# Changing a nanobody against an XRE family transcriptional regulator

The target is an XRE family transcriptional regulator from Bacillota, possibly a single domain of it: MKGTLETIRIAKGYSQSEMARKLEIPTSTYYVYETGKRKVPMDIAEKVSKILGEDINDIFLPATFTVSKTKTNHTA

The starting nanobody, numbered sequentially along its chain: EVQLVESGGGLVQAGGSLRLSCAASGSTVSTNTVGWYRQAPGKQRVVVASILPNGYIYYSNSVKGRFTISRDNAKNTVYLQMNSLKPEDTAVYYCWLMDSGDEVYWGQGTQVTVSS

A model of the two together, with the target as the first chain:
Amino acid sequence: MKGTLETIRIAKGYSQSEMARKLEIPTSTYYVYETGKRKVPMDIAEKVSKILGEDINDIFLPATFTVSKTKTNHTA
Amino acid sequence: EVQLVESGGGLVQAGGSLRLSCAASGSTVSTNTVGWYRQAPGKQRVVVASILPNGYIYYSNSVKGRFTISRDNAKNTVYLQMNSLKPEDTAVYYCWLMDSGDEVYWGQGTQVTVSS
């Protein structure tokens, strides 16, 4: 099933290629994130939240994204 | 070629109402995602409202309960009914359409100015 990211992106009028360009990643990488085939790194999730102007928790289900390769959460 | 023509903008006092219209040609509003952006001076464009082909409707939190998006499939037209207008709603409003591919189209915009 397609996730909330796809619905919000479409609802806000961003093409997949435009999302990829703003994130500075290949469009194919964006596709695998959006379709849920690959867990979204936290740094990408934060940029998506800023681009779409929505809370990260409104875009991503907690079970569908993971902490990226960053070793620790920020203390604050 | 897809063309979108907005109308209905203007100057209105706070608390007032306006209805924006967007006539589409070259594509179909019923089978595509359509919506409205707005852009205030010095700000990024932000989505105001949209309708997806499956009938899902999105409103930004700042307009939810005050604005209503609708479409008339027979006229291939999208509307934005704006009630209880506030000065912060002042912006250029753009109609947009996203087809089933990766293409997004938008019009030239219509100015909405809400005075106190």

Every structure and binding effect below is a computed estimate, not a laboratory measurement.

Design 1. V104K leaves predicted binding about unchanged. In the binder's CDR3, Val104 only grazes target Gly13 and Ser15, whereas lysine hydrogen-bonds to the Gly13 backbone and forms a salt bridge with Glu18. Binder Tyr56 gains contact with target Met1, and binder Trp96 loses target Ala11. The new bonds bring no clear net gain, so the starting nanobody remains the current lead.

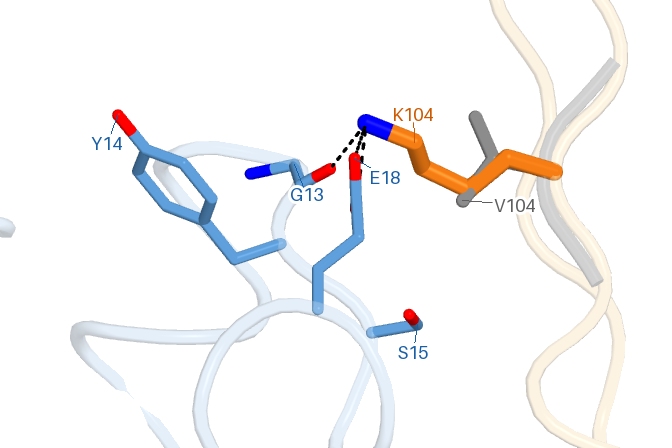
V104K near target Gly13, Ser15 and Glu18, with the old binder laid onto the new pose (old side chain gray, new one orange, target residues blue). In every panel, a dashed line is a polar contact in that particular model; a bond that most other predictions lack is treated as absent in the text.

Design 2. With L52F, predicted binding is much weaker. The binder's Leu52, in CDR2, rests against Ile10 and Ala11 of a target helix. The phenylalanine variant has no reliable modelled placement, so the cause is unclear, and it is set aside.

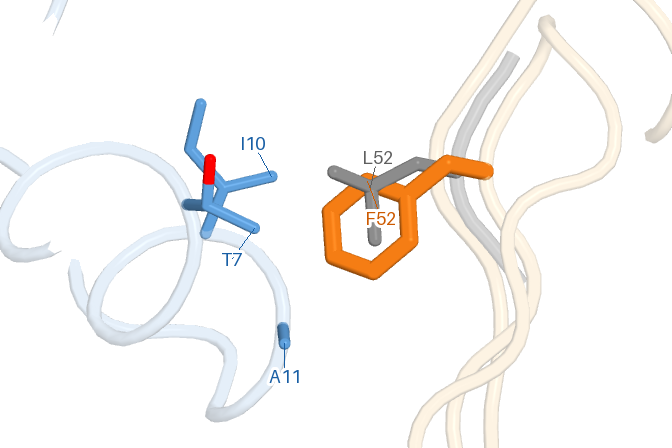
L52F, overlaid on the earlier design's pose, beside target Thr7, Ile10 and Ala11.

Design 3. Y58I is predicted to diminish binding sharply. The binder's Tyr58, also in CDR2, lies against target Ala11 and Lys12, and without it no dependable complex emerges. A short, branched isoleucine probably cannot cover the same surface as the ring.

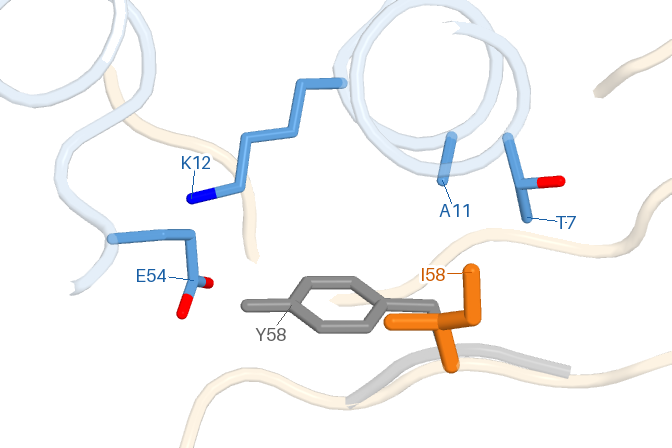
Y58I, overlaid on the earlier design's pose, near target Ala11, Lys12 and Glu54.

Design 4. L52F+Y56F+V104K improves predicted binding. The binder's Phe52 keeps the leucine's contacts with target Ile10 and Ala11 and extends to Thr7, which its CDR2 neighbor 56 now only brushes. Binder Lys104 again engages target Gly13 and Glu18, while binder Met98 trades target Ile10 for Ser15. Since L52F alone fares badly and V104K alone is neutral, the changes seem to depend on one another. Perhaps removing the hydroxyl at 56 helps accommodate Phe52, but Y56F is not tested alone. This becomes the current lead.

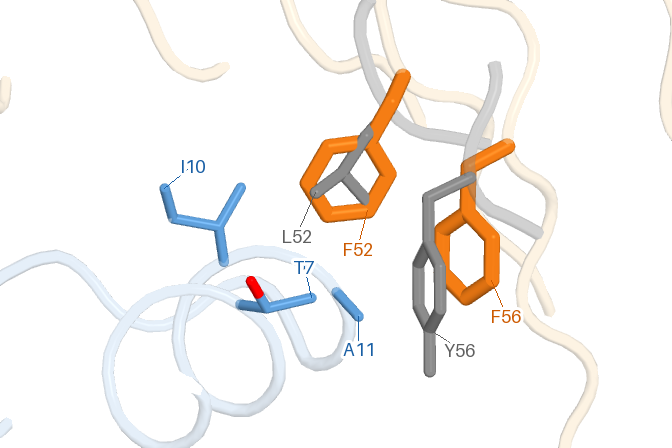
L52F and Y56F beside target Thr7, Ile10 and Ala11.

Design 5. I57K+M98I+K104V makes the modelled interaction weaker. Binder position 57, in CDR2, has no lasting target contact either way. In CDR3, Met98 lies along target Gly13, Tyr14 and Ser15, but isoleucine touches the target only lightly. Val104 rests on target Ser15 and gives up the lysine's hydrogen bond and salt bridge. Either CDR3 loss could be responsible, and the current lead stands.

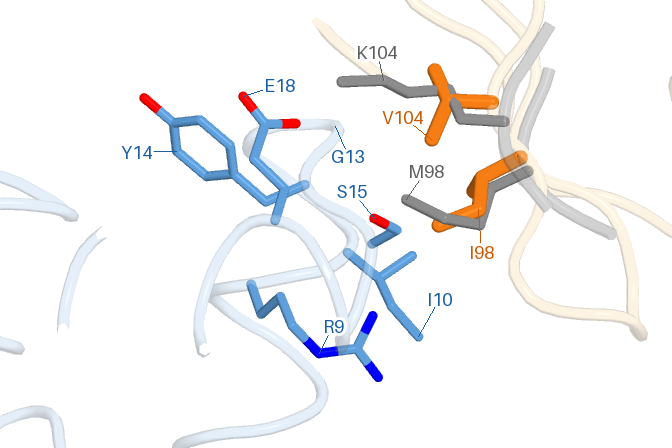
M98I and K104V near target Ile10, Gly13, Tyr14, Ser15 and Glu18.

Design 6. Predicted binding drops steeply with F52R+Y58D+D102Y, and the nanobody's position becomes uncertain. Charges replace the two binder rings that cover target Ala11. The binder also loses Asp102 in CDR3, which pairs with target Arg9 and hydrogen-bonds to the backbone of Gln16 and Ser17. The damage cannot be assigned to any one change.

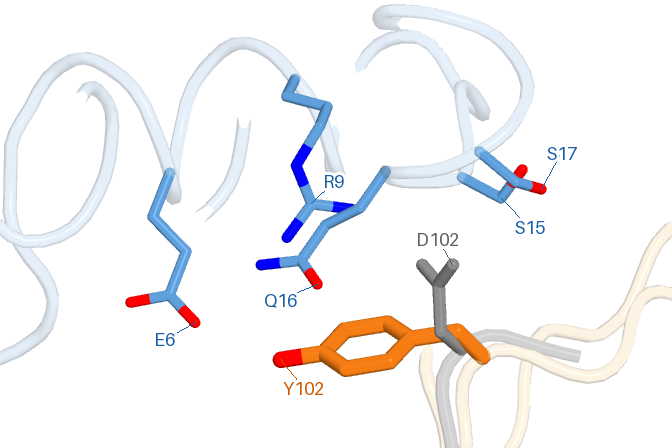
D102Y, overlaid on the earlier design's pose, near target Arg9, Ser15, Gln16 and Ser17.

Design 7. I57K on its own is predicted to boost binding. Neither isoleucine nor lysine at this binder position touches the target consistently, so the contacts do not explain the gain. The result does suggest that the CDR3 changes caused the decline in design 5. Lys57 joins the current lead.

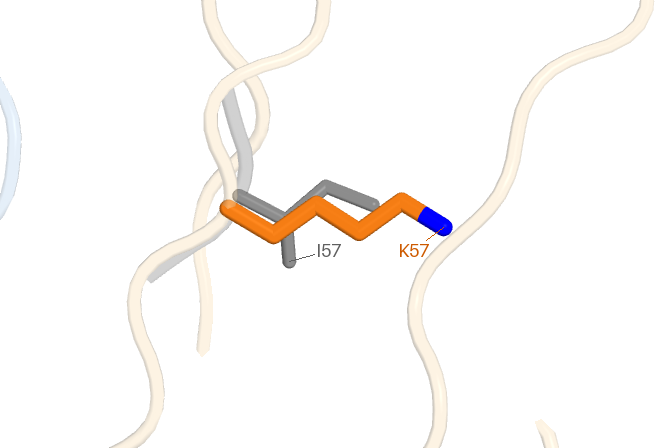
I57K, with no target residue close enough to be drawn.

Design 8. F52I greatly reduces predicted binding. The binder's isoleucine still meets target Ile10 and Ala11 but falls short of Thr7. Binder Phe56 and Tyr58 both lose target Met1, and new contacts, including Phe56 with target Thr7 and Tyr58 with target Glu54, do not compensate. The ring at 52 may help position its neighbors.

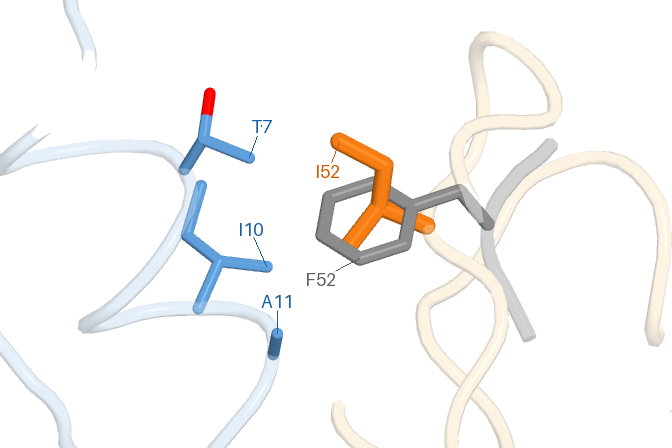
F52I beside target Thr7, Ile10 and Ala11.

Design 9. After F52L, predicted binding is weaker. Restoring the binder's original leucine keeps target Ala11 but gives up Thr7 and Ile10, although binder Met98 picks up Ile10. With the other changes in place, phenylalanine appears to cover the helix better, and it stays. The contacts do not show why leucine costs less than isoleucine.

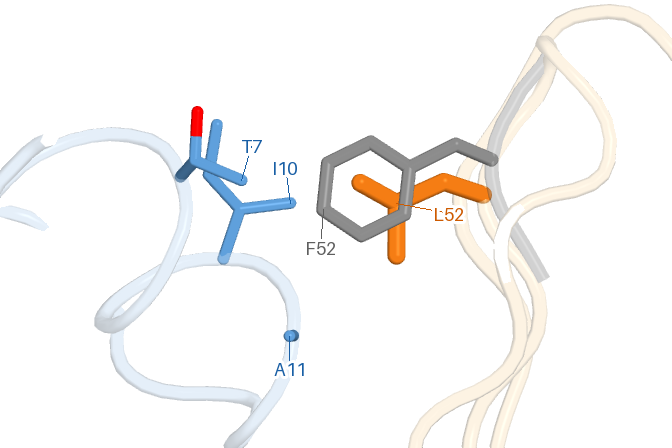
F52L beside target Thr7, Ile10 and Ala11.

Design 10. Y58G+D102S+K104E leaves predicted binding far weaker, with no trustworthy placement. Glycine removes the binder ring that touches target Met1, Ala11 and Lys12. Serine cannot form a salt bridge with target Arg9, and glutamate would put a negative charge beside target Glu18. Each is a plausible liability, but their effects are not separated.

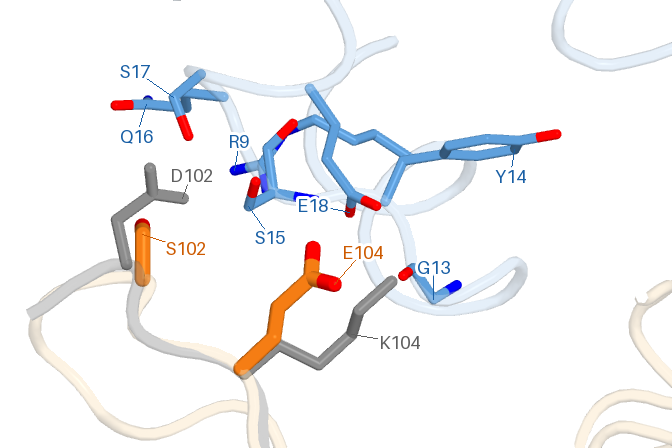
D102S and K104E, overlaid on the earlier design's pose, near target Arg9, Gln16, Ser17 and Glu18.

Design 11. For T33L+S50D+F56H, the modelled interaction gets much weaker. In the current lead, binder Thr33 in CDR1 touches target Ile10, Ser50 in CDR2 hydrogen-bonds to the target's Ala11 backbone, and Phe56 meets target Met1. The variant yields no convincing complex. One possible reason is that a charged aspartate normally cannot donate a hydrogen bond as serine does.

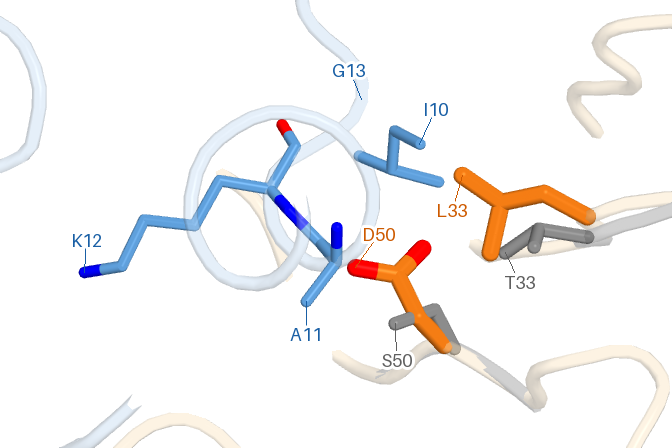
T33L and S50D, overlaid on the earlier design's pose, near target Ile10, Ala11 and Lys12.

Design 12. S50R+F52W+Y58R is predicted to diminish binding severely, and the fit to the target is unresolved. All three binder positions contact target Ala11. Bulkier side chains at 50 and 52 may crowd this spot, while the arginines would bring positive charge near target Lys12.

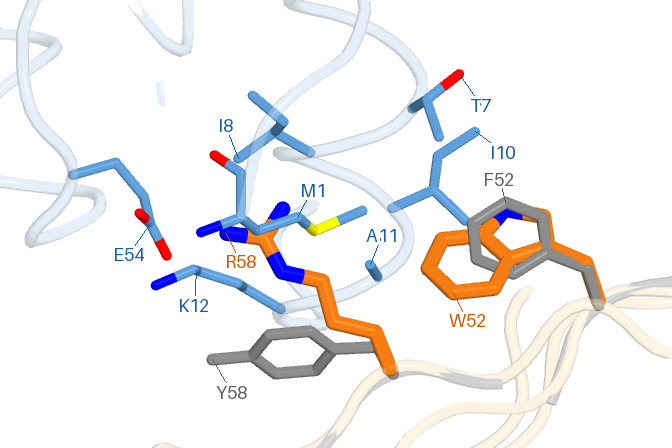
Y58R and F52W, overlaid on the earlier design's pose, near target Thr7, Ile10, Ala11 and Lys12.

Design 13. F56S reduces predicted binding. The binder's Phe56 leans on target Met1, whereas the small, polar serine makes no persistent contact. This hydrophobic contact seems worth having, and the current lead keeps it.

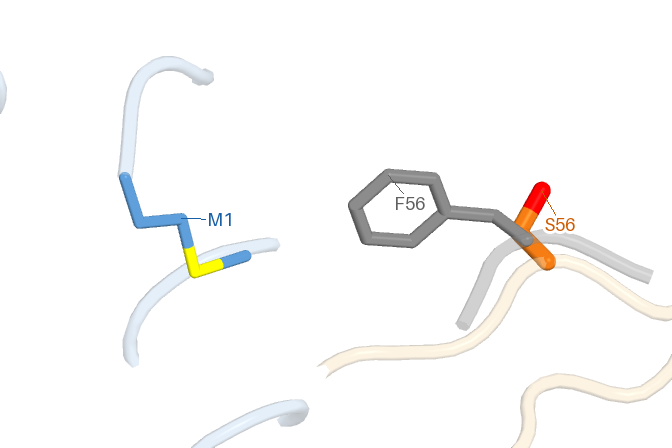
F56S near target Met1.

Design 14. With M98L, predicted binding is stronger. The binder's methionine runs along target Gly13, Tyr14 and Ser15, while leucine settles against Ile10 and Ser15. Nearby, binder Asp102 gains a further hydrogen bond to target Ser17. Leucine may fit this junction of helix and loop more snugly than flexible methionine or isoleucine, which branches closer to the backbone. This is the new current lead.

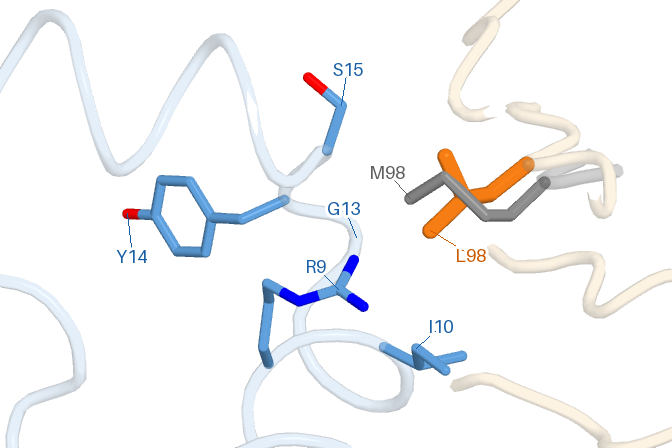
M98L near target Ile10, Gly13, Tyr14 and Ser15.

Design 15. F52Y makes predicted binding much weaker. The binder's tyrosine retains contact with target Thr7, Ile10 and Ala11 and even adds hydrogen bonds to the backbone of Thr7 and Ala11, so the contacts alone do not account for the loss. Burying a hydroxyl here may cost more than those bonds return.

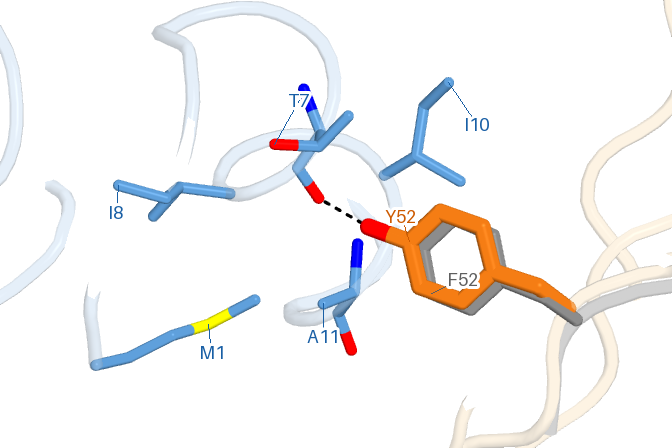
F52Y beside target Thr7, Ile10 and Ala11.

Design 16. Predicted binding is heavily reduced by F56L+L98S+K104S, and no credible arrangement is found. The binder loses the ring facing target Met1, the leucine against target Ile10 and Ser15, and the charge paired with target Glu18. The smaller replacements probably leave too little holding the interface together.

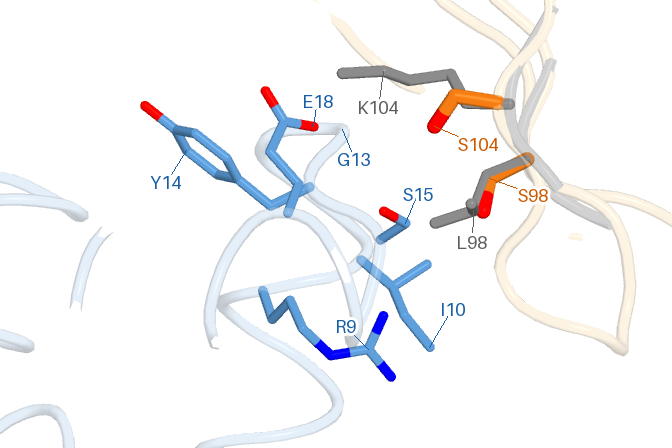
L98S and K104S, overlaid on the earlier design's pose, near target Ile10, Gly13, Ser15 and Glu18.

Design 17. Y58S weakens the modelled interaction. The binder's Tyr58 spans target Met1, Ala11 and Lys12, but serine only skims Ala11. As with isoleucine in design 3, the missing ring is the likely cause, so tyrosine stays.

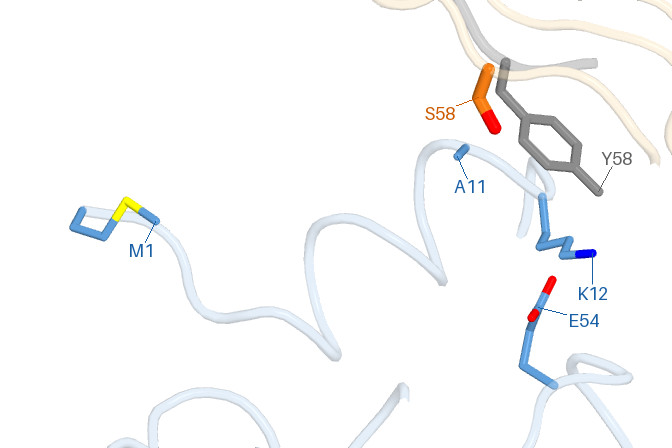
Y58S near target Met1, Ala11 and Lys12.

Design 18. N54D+L98M+K104L strongly reduces predicted binding. Binder position 54, in CDR2, stays clear of steady target contact. Met98 spreads over target Ile10, Gly13, Tyr14 and Ser15, while Leu104 hardly reaches Gly13 and cannot pair with Glu18. Binder Asp102 gains a salt bridge with target Arg9 but loses Ser15 and Ser17. Undoing M98L probably contributes, though the shares of the other changes are unknown.

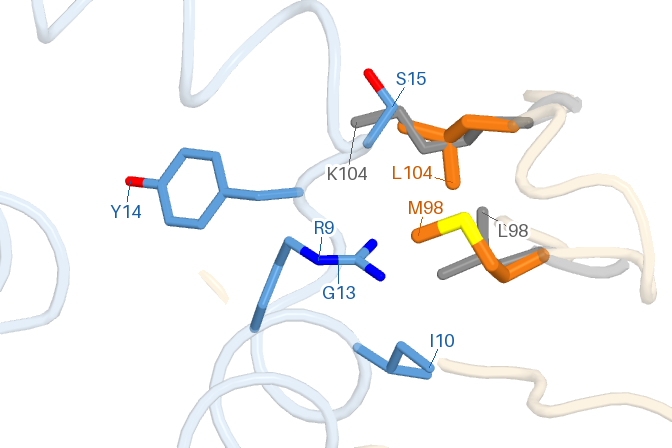
L98M and K104L, with the old binder laid onto the new pose, near target Ile10, Gly13, Tyr14 and Ser15.

The best overall is design 14, which carries L52F+Y56F+I57K+M98L+V104K. Its interface is modelled with confidence, and its predicted binding is far stronger than that of the starting nanobody.

Its sequence: EVQLVESGGGLVQAGGSLRLSCAASGSTVSTNTVGWYRQAPGKQRVVVASIFPNGFKYYSNSVKGRFTISRDNAKNTVYLQMNSLKPEDTAVYYCWLLDSGDEKYWGQGTQVTVSS

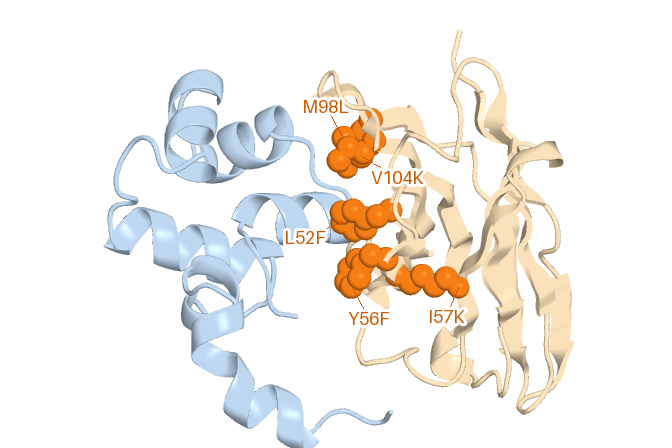
The final complex, with the target pale blue, the binder pale orange and the side chains that differ from the start as orange spheres.

Against this target, the predictions favor close, largely hydrophobic coverage of its Thr7, Ile10, Ala11 and Lys12, along with Met1. On the binder, that means phenylalanine at 52, in the company of Phe56 and Lys104, plus tyrosine at 58 and leucine at 98. Binder Thr33, Ser50 and Trp96 and the framework residues Tyr37 and Val47 complete the contact with target residues 10 to 13, though none is tested individually.

Beside this patch, the favored designs use charged binder side chains: Asp102 for hydrogen bonds to target Gln16 and Ser17, and Lys104 for the target's Gly13 backbone and Glu18. Lysine at binder position 57 also helps, for no visible reason.

The predictions argue against aliphatic residues or tyrosine at binder position 52 in this setting, and against serine at 56 or the loss of the ring at 58. Combinations that put charges around target Ala11 or remove binder Asp102 or Lys104 also fare poorly, although the individual causes remain uncertain.